Scientist: The surface this nanobody covers is a patch of strands and neighbouring loops on a WxL domain-containing protein from Enterococcus.

The target is: MKLTHKLCGAALVAVAGVALAAPNTTKADTMNGKGHIGFTESTGIQTMTDNSTSKDSSGDTGTGSEITSNSTLTITDPGEFGIISVSPLEFKTHSVLSASQETFTADLYDNGGNKMANFVTYTDKRAENVRATHKLSAKLIQQFQTTSGTQLNGAKITYNNVWVNDYANAVQPSSILNNVTVELNQPSVFINNTKGTTNAGYGQHDVKFGETAGSANADKSVTLDIPKAQNPSVIAGDYNGVVEWTLSETL

The starting nanobody is: QVQLVESGGGLVQPGGSLRLSCAASGFTDSTAATGWFRQDPGKEREFVAALLEVFGATAYADSVKGRFTISRDNAKNTLYLQMNNPKPEDTAVYYCARNKELAGFTKAEYYDYWGQGTQVTVSS

The predicted pose of the binder on its target:
Amino acid sequence: MKLTHKLCGAALVAVAGVALAAPNTTKADTMNGKGHIGFTESTGIQTMTDNSTSKDSSGDTGTGSEITSNSTLTITDPGEFGIISVSPLEFKTHSVLSASQETFTADLYDNGGNKMANFVTYTDKRAENVRATHKLSAKLIQQFQTTSGTQLNGAKITYNNVWVNDYANAVQPSSILNNVTVELNQPSVFINNTKGTTNAGYGQHDVKFGETAGSANADKSVTLDIPKAQNPSVIAGDYNGVVEWTLSETL
Amino acid sequence: QVQLVESGGGLVQPGGSLRLSCAASGFTDSTAATGWFRQDPGKEREFVAALLEVFGATAYADSVKGRFTISRDNAKNTLYLQMNNPKPEDTAVYYCARNKELAGFTKAEYYDYWGQGTQVTVSS
Repeated sequence: MKLTHKLCGAALVAVAGVALAAPNTTKADTMNGKGHIGFTESTGIQTMTDNSTSKDSSGDTGTGSEITSNSTLTITDPGEFGIISVSPLEFKTHSVLSASQETFTADLYDNGGNKMANFVTYTDKRAENVRATHKLSAKLIQQFQTTSGTQLNGAKITYNNVWVNDYANAVQPSSILNNVTVELNQPSVFINNTKGTTNAGYGQHDVKFGETAGSANADKSVTLDIPKAQNPSVIAGDYNGVVEWTLSETL
Repeated sequence: QVQLVESGGGLVQPGGSLRLSCAASGFTDSTAATGWFRQDPGKEREFVAALLEVFGATAYADSVKGRFTISRDNAKNTLYLQMNNPKPEDTAVYYCARNKELAGFTKAEYYDYWGQGTQVTVSS
């Protein structure tokens, strides 16, 4: 039934053959990830005010949660097949006088003071014959823009040092792509699970971009590229983009 | 021996508050989610709230969103449910639950370990 729900939200095409054959319906689940970058006329990076009255993950009420620093994180119940959560991407606030800088790195995800790599978490606990084909992909569906609609033209997000952390009883997906660029209206594949070793792709997977321990480069693993030629004068403001993550199957 | 023990239930008046506790002991495994469920006699257990340990994120049933808050004290290995502005329909036995592997968290069938339950009664 998730597929029917998603089709109602995404595919409003009038279907001439309403006698839809269930065998041709591909299951899919989507989740939006937020991205933010700020520009200010000041000469330094201003710390964004963490509004102590901002809502926690429990809704519109004020503070009080022991983990409220992650109030923008969306969590959904994936059932046997779906996306659980996507970390928001924070590219921080920069001076408009940084005109020569085209590449900006995403901050680590802040889990209540515990800095972590940015991530996408999903699960596939379906039977092996069904699970053998699933794909995780992403598409920028809203260009980085201010509330007034000023855009960072041609901006794109590149995900590096991509790896999958498996939870208990999980089995690595058969194909994990690295150095993946996500740009406006162009889907890019991160995971392409095809039939491989027994149970490939089973279980919960935390797709992470770098790592905070060892020699990993989590603080450099997600970048926003803003082409100077298409953005010769960046106006001060807060720019927000939306990445649509899709977990889908191929029968 | 693994164990989840709820406490803090009792009688509360509408508009008051009550804090439930769930003490965990004997667990050596990573936890994907811990949560609270509630049950009326003759009905199935209903999802109330969950905390995803790894992400530190929370989720709530629509019926309690904005009124209840799930939290955890890592030093005491204790999960809490702060119940503000309770209503008579919140009267139930409240259960703490824990799973070893997160695939879903809003249904009772996803959880491997359960406490004994604690009664909450909201006077009408």

How should I read the results?

Colleague: Every structure and binding effect is a model's prediction, presumably a reasonable guess, but not a measurement. Numbering is sequential along each chain, without an antibody scheme. Each step modifies the template, the best design so far. The starting nanobody has no reliable placement on the target.

Scientist: What do A103G and Y110V do in CDR3?

Colleague: They are predicted to be tolerated, with no real gain. Both shrink side chains, but the binding position stays uncertain, so there are no contacts to compare.

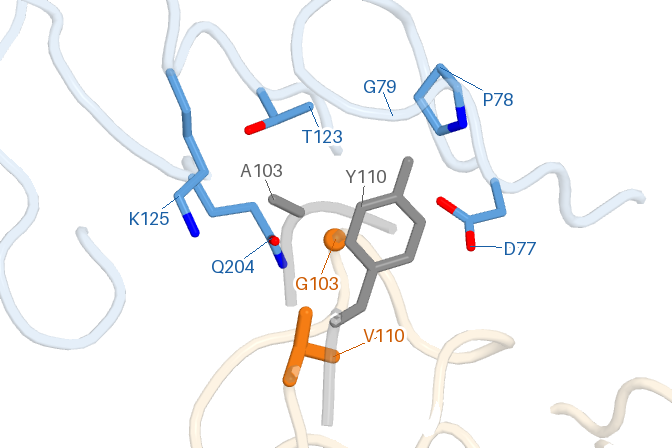
A103G and Y110V near target Asp77, Pro78 and Lys125, with old side chains gray, new ones orange and target residues blue. Dashes in these pictures mark polar contacts in a single prediction; the description keeps to bonds found in a majority of the models.

Scientist: And E101L with A103P, in the same loop?

Colleague: Computed binding goes down. A charge disappears and proline restricts the backbone, but without a dependable pose the cause is unclear.

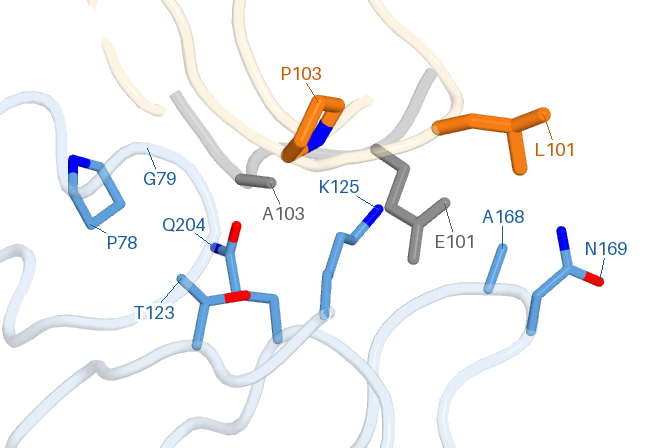
A103P and E101L near target Pro78, Lys125 and Asn169.

Scientist: How about G56D in CDR2 and G104E in CDR3?

Colleague: That variant is predicted to bind worse. Two flexible glycines become acidic residues, though again no trustworthy contacts explain the result.

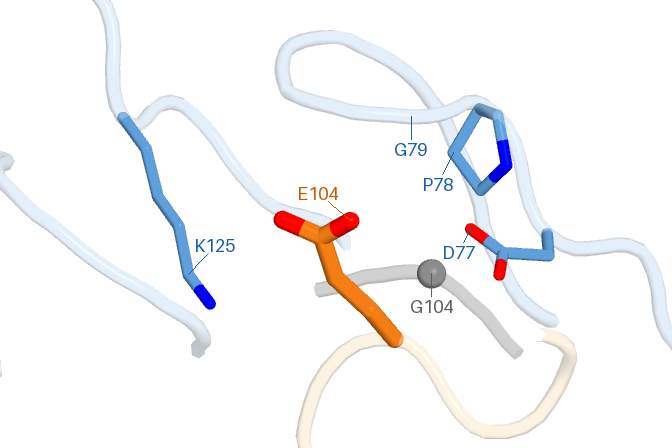
G104E near target Asp77, Gly79 and Lys125.

Scientist: What about F55Y in CDR2 with A103G?

Colleague: It is expected to be a stronger binder and becomes the template. A defined pose emerges, with binder Tyr55 against target Met116, Phe119 and Asp206 and hydrogen bonded to Thr121, Tyr167 and Asp206. A ring with a hydroxyl suits such a partly greasy, partly polar site. Binder Gly103 only grazes the target. A103G brought no gain alongside Y110V, which hints at the tyrosine without isolating it.

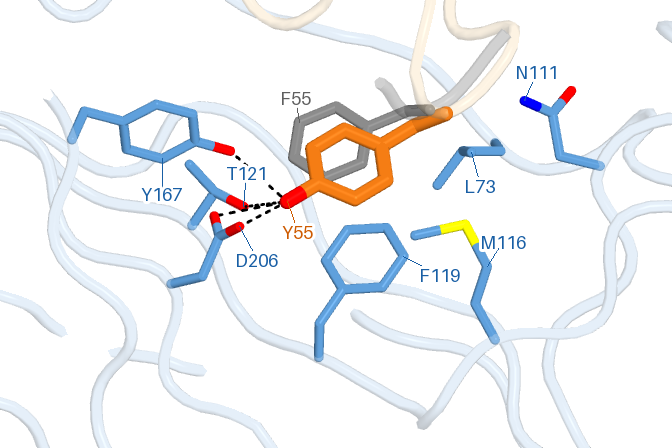
F55Y among target Met116, Phe119, Thr121, Tyr167 and Asp206.

Scientist: From there, A57V in CDR2 and F105H in CDR3?

Colleague: They are predicted to be very damaging, and the pose becomes unreliable. In the template, binder Ala57 touches target Leu73 and Ile75, while binder Phe105 lies along target Ile75 through Pro78. Valine may crowd its spot, and histidine may be too polar to replace that ring.

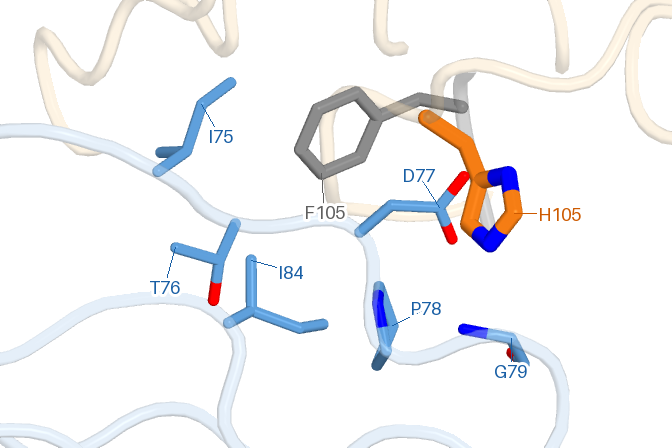
F105H laid onto the template's pose, beside target Ile75 through Gly79.

Scientist: What happens with A59I in CDR2 and E101Y?

Colleague: The pair is expected to reduce affinity, and the placement turns uncertain. Tyrosine cannot keep binder Glu101's salt bridge to target Lys125, and may lose its hydrogen bond to Asn169. Isoleucine also adds bulk where binder Ala59 already meets target Ile75. Either could matter.

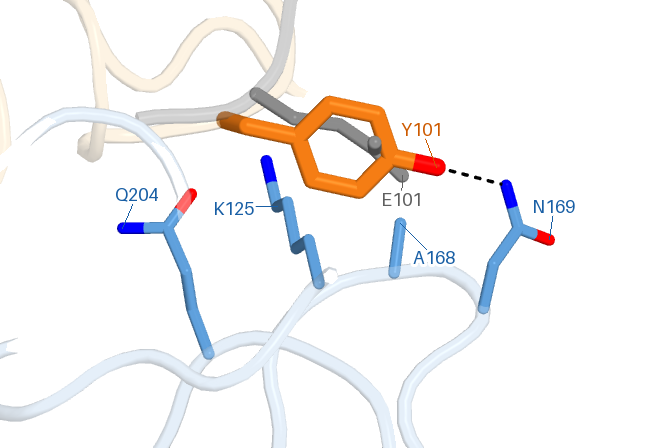
E101Y near target Lys125 and Asn169.

Scientist: Suppose we combine Y55F with L102Q in CDR3?

Colleague: Computed binding goes up, and both enter the template. Binder Leu102 rested on target Ile84 and Gln204; in a shifted pose, Gln102 lies against target Tyr167 and Gln204 and makes a backbone hydrogen bond with Lys125. Binder Glu101 settles against target Asn169 and Tyr202, and binder Gly103 hydrogen bonds to target Gln204. Binder Phe55 loses the tyrosine's hydrogen bonds but keeps target Met116 and Phe119, adding a backbone bond with Asn111. The better-seated CDR3 may outweigh the lost hydroxyl.

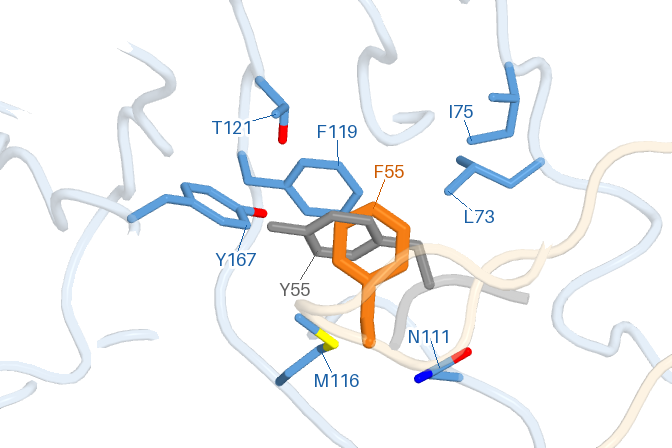
Y55F near target Asn111, Met116 and Phe119.

Scientist: And F55R with E101W?

Colleague: They are predicted to be tolerated, leaving binding about level and the template unchanged. Binder Arg55 still reaches target Met116 and Phe119, adding a salt bridge to Asp206 and hydrogen bonds to Ser85 and Thr121. Binder Trp101 leans on target Lys125 and Asn169 but gives up the glutamate's salt bridge. The pose shifts and binder Gly103 loses its hydrogen bond, so gains and losses may cancel.

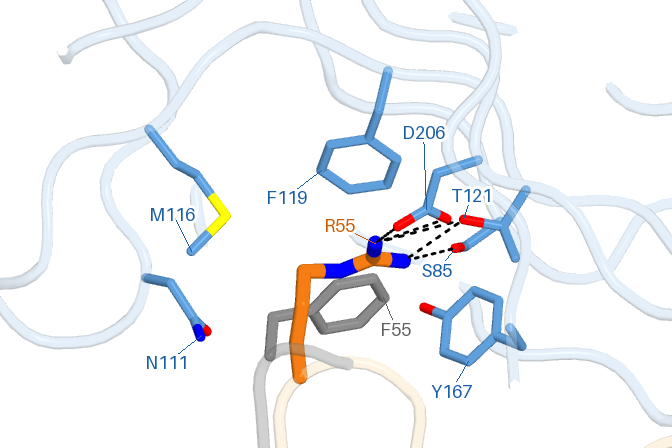
F55R near target Ser85, Thr121 and Asp206.

Scientist: What about V54I in CDR2 with Q102L?

Colleague: This design is expected to be a weaker binder. Binder Ile54 presses on target Tyr167, which valine only brushed, while binder Leu102 trades Tyr167 and Lys125 for Ile84 and Thr123. The pose moves, and binder Gly103 again loses its bond to target Gln204. Glutamine may seat the loop better, though V54I clouds the comparison.

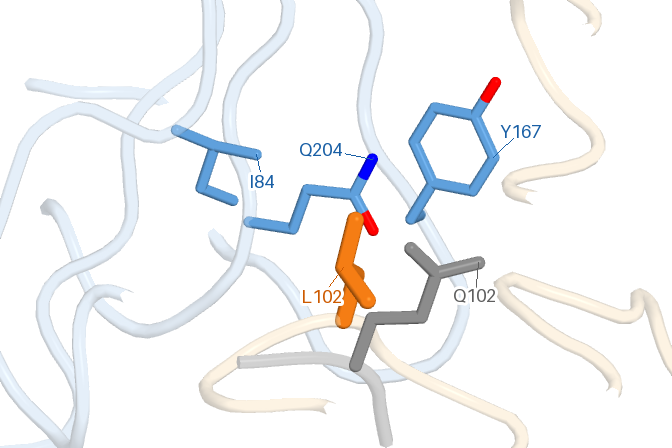
Q102L near target Ile84, Tyr167 and Gln204.

Scientist: How does T31I in CDR1 fare with F105L?

Colleague: Computed binding goes down sharply, leaving no credible pose. Binder Thr31 touched only target Ala168, whereas binder Phe105 covered target Ile75 through Pro78. Leucine is hydrophobic too, so the ring's broad, flat shape may be what counts.

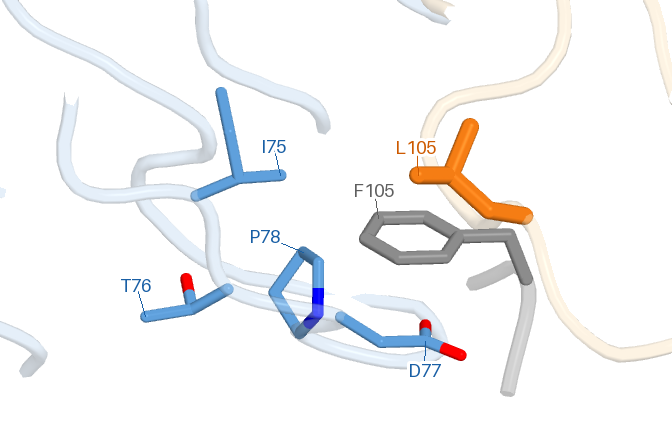
F105L beside target Ile75, Thr76, Asp77 and Pro78.

Scientist: And Q102L together with G103P?

Colleague: It is predicted to bind far worse, with no settled position. Binder Gly103 had a backbone hydrogen bond to target Gln204, and proline, rigid and lacking an amide hydrogen, could disrupt that arrangement. Q102L also removes the glutamine that lay against target Tyr167.

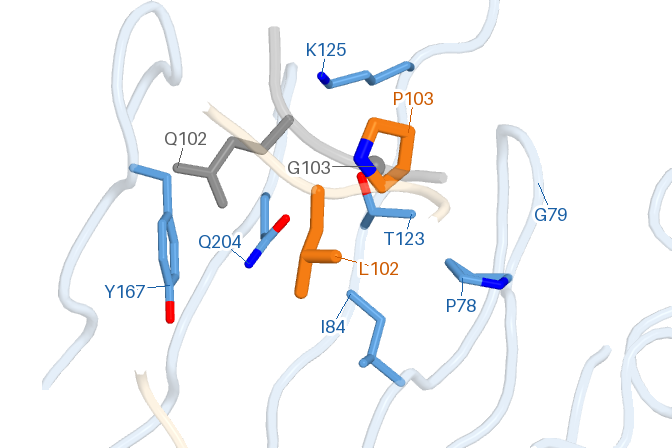
G103P and Q102L near target Lys125, Tyr167 and Gln204.

Scientist: What of E53D and F55Y in CDR2, plus K100R in CDR3?

Colleague: Together they are expected to enhance affinity, and all three join the template. Binder Glu53 lay against target Tyr167; the shorter Asp53 makes a backbone hydrogen bond with it. Binder Tyr55 keeps the phenylalanine's contacts, reaches target Leu73 and hydrogen bonds to Asp206. Binder Lys100 skimmed target Asn169, and Arg100 has no persistent partner. Elsewhere, binder Gly56 and framework residues Ser71 and Arg72 gain hydrogen bonds to target Ser69, Glu66 and Ile67, respectively. The broader interface plausibly helps, but no single substitution can take credit.

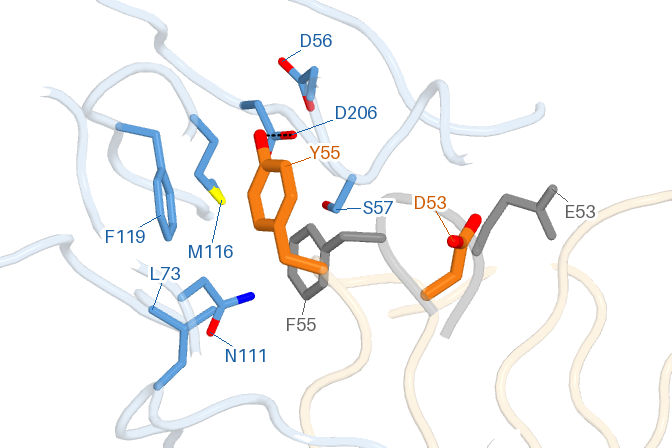
F55Y and E53D near target Leu73, Met116, Phe119 and Asp206.

Scientist: Now T31V with Y55F?

Colleague: Computed binding goes down. Neither residue at binder position 31 holds a steady contact, which points toward the hydroxyl. Binder Phe55 loses target Leu73 and Asp206. The hydrogen bonds from binder Asp53 and Gly56 also go, as does binder Arg19's salt bridge to target Glu66. Tyrosine seems preferable in this setting, although an earlier step improved without it.

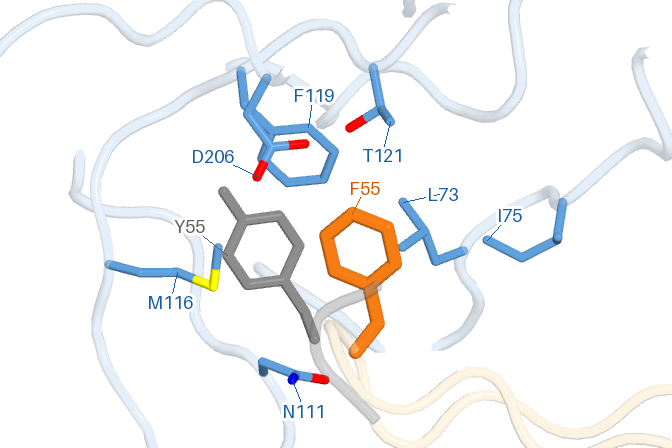
Y55F near target Leu73, Phe119 and Asp206.

Scientist: What do F105V and T106R do in CDR3?

Colleague: They are predicted to be severely damaging, and the pose is no longer dependable. Valine offers much less surface than phenylalanine. Binder Thr106 hydrogen bonded to target Asp77 through both side chain and backbone, a close fit that arginine may not reproduce despite its complementary charge.

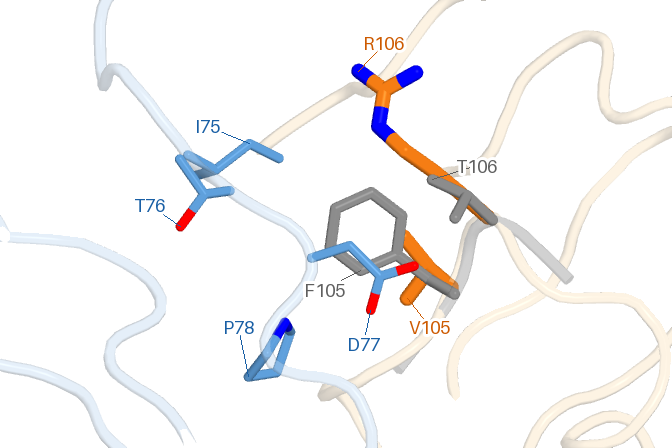
F105V and T106R laid onto the template's pose, beside target Ile75 through Pro78.

Scientist: And Y55E with F105I?

Colleague: That is expected to be a much weaker binder, with no clear placement. Both rings vanish, one from target Met116 and Phe119, the other from target Ile75 through Pro78. Glutamate would also put negative charge near target Asp206, where tyrosine formed a hydrogen bond.

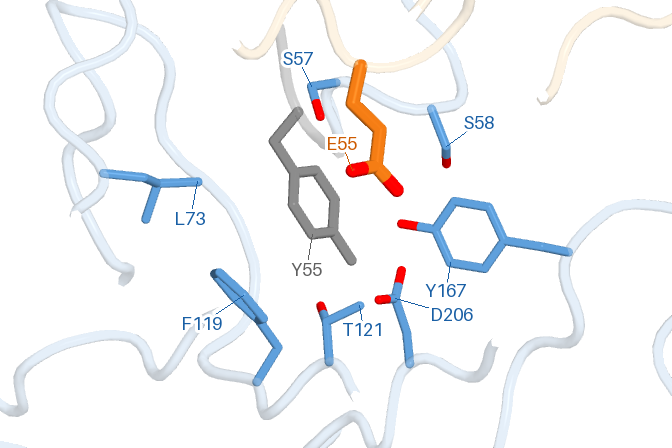
Y55E laid onto the template's pose, near target Phe119, Thr121 and Asp206.

Scientist: How about V54Q with G104F?

Colleague: They are expected to reduce affinity greatly, and the pose becomes doubtful. Binder Val54 nestled among target Ile84, Thr121 and Tyr167, a spot that may not suit a longer, polar glutamine. Binder Gly104 hydrogen bonded backbone to backbone with target Gly79, an approach that could leave little room for a ring.

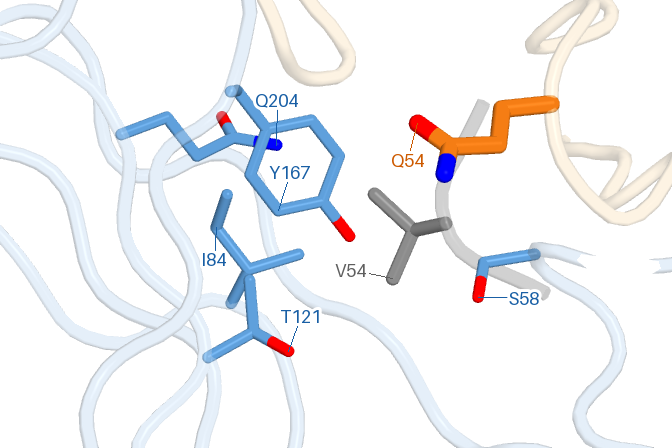
V54Q laid onto the template's pose, near target Ile84, Thr121 and Tyr167.

Scientist: And A57V, G104P and T106S?

Colleague: The trio is predicted to bind far worse, again without a reliable pose. Valine enlarges binder Ala57 against target Ile75, and proline may break binder Gly104's bond with target Gly79. Serine keeps binder Thr106's hydroxyl but drops its methyl beside target Asp77. Their shares cannot be separated.

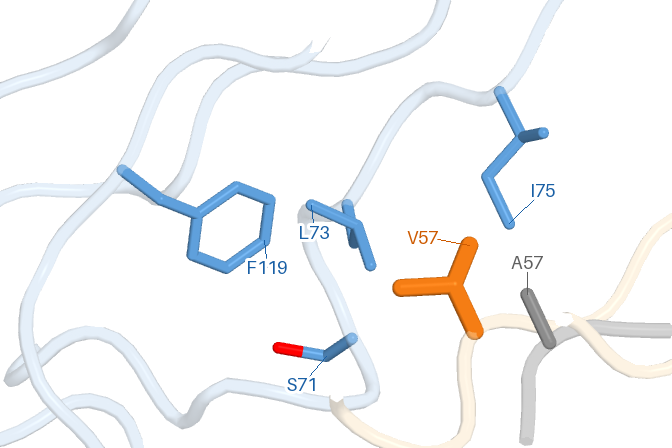
A57V near target Leu73, Ile75 and Phe119.

Scientist: Which design comes out best overall?

Colleague: The one carrying E53D, F55Y, K100R, L102Q and A103G. It is predicted to bind far better than the start, with moderate confidence in its interface.

Its sequence is: QVQLVESGGGLVQPGGSLRLSCAASGFTDSTAATGWFRQDPGKEREFVAALLDVYGATAYADSVKGRFTISRDNAKNTLYLQMNNPKPEDTAVYYCARNREQGGFTKAEYYDYWGQGTQVTVSS

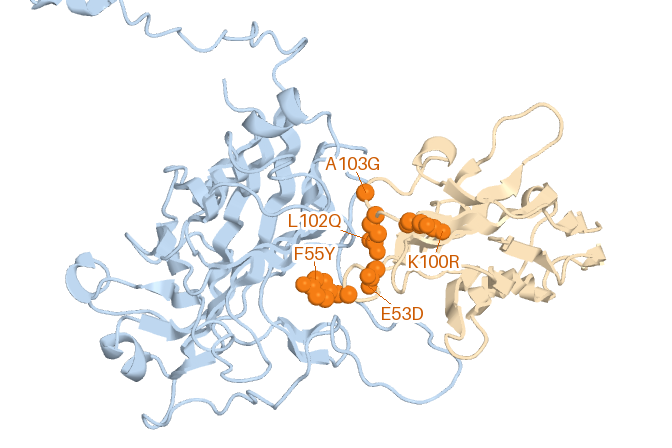
The final complex, with the target pale blue, the binder pale orange and side chains that differ from the start as orange spheres.

Scientist: So what does this target want from a binder?

Colleague: The predictions favor two aromatic anchors. Binder Tyr55 puts a ring against target Leu73, Met116 and Phe119 and a hydroxyl by Asp206, though phenylalanine and arginine are workable in some combinations. Binder Phe105 covers target Ile75 through Pro78, and every variant replacing it fares far worse.

Around them, the predictions favor compact hydrophobic residues at binder positions 54 and 57, glutamate at 101 for target Lys125, glutamine at 102 by target Gln204, glycines at 103 and 104 for close backbone contact, and threonine at 106 for target Asp77. The binder's framework adds polar contacts with target Ser65 through Ile67.

Since substitutions came in groups, the cautions are inferences: avoid proline at binder positions 103 and 104, extra bulk at 57 and 104, negative charge at 55, and loss of the phenylalanine at 105.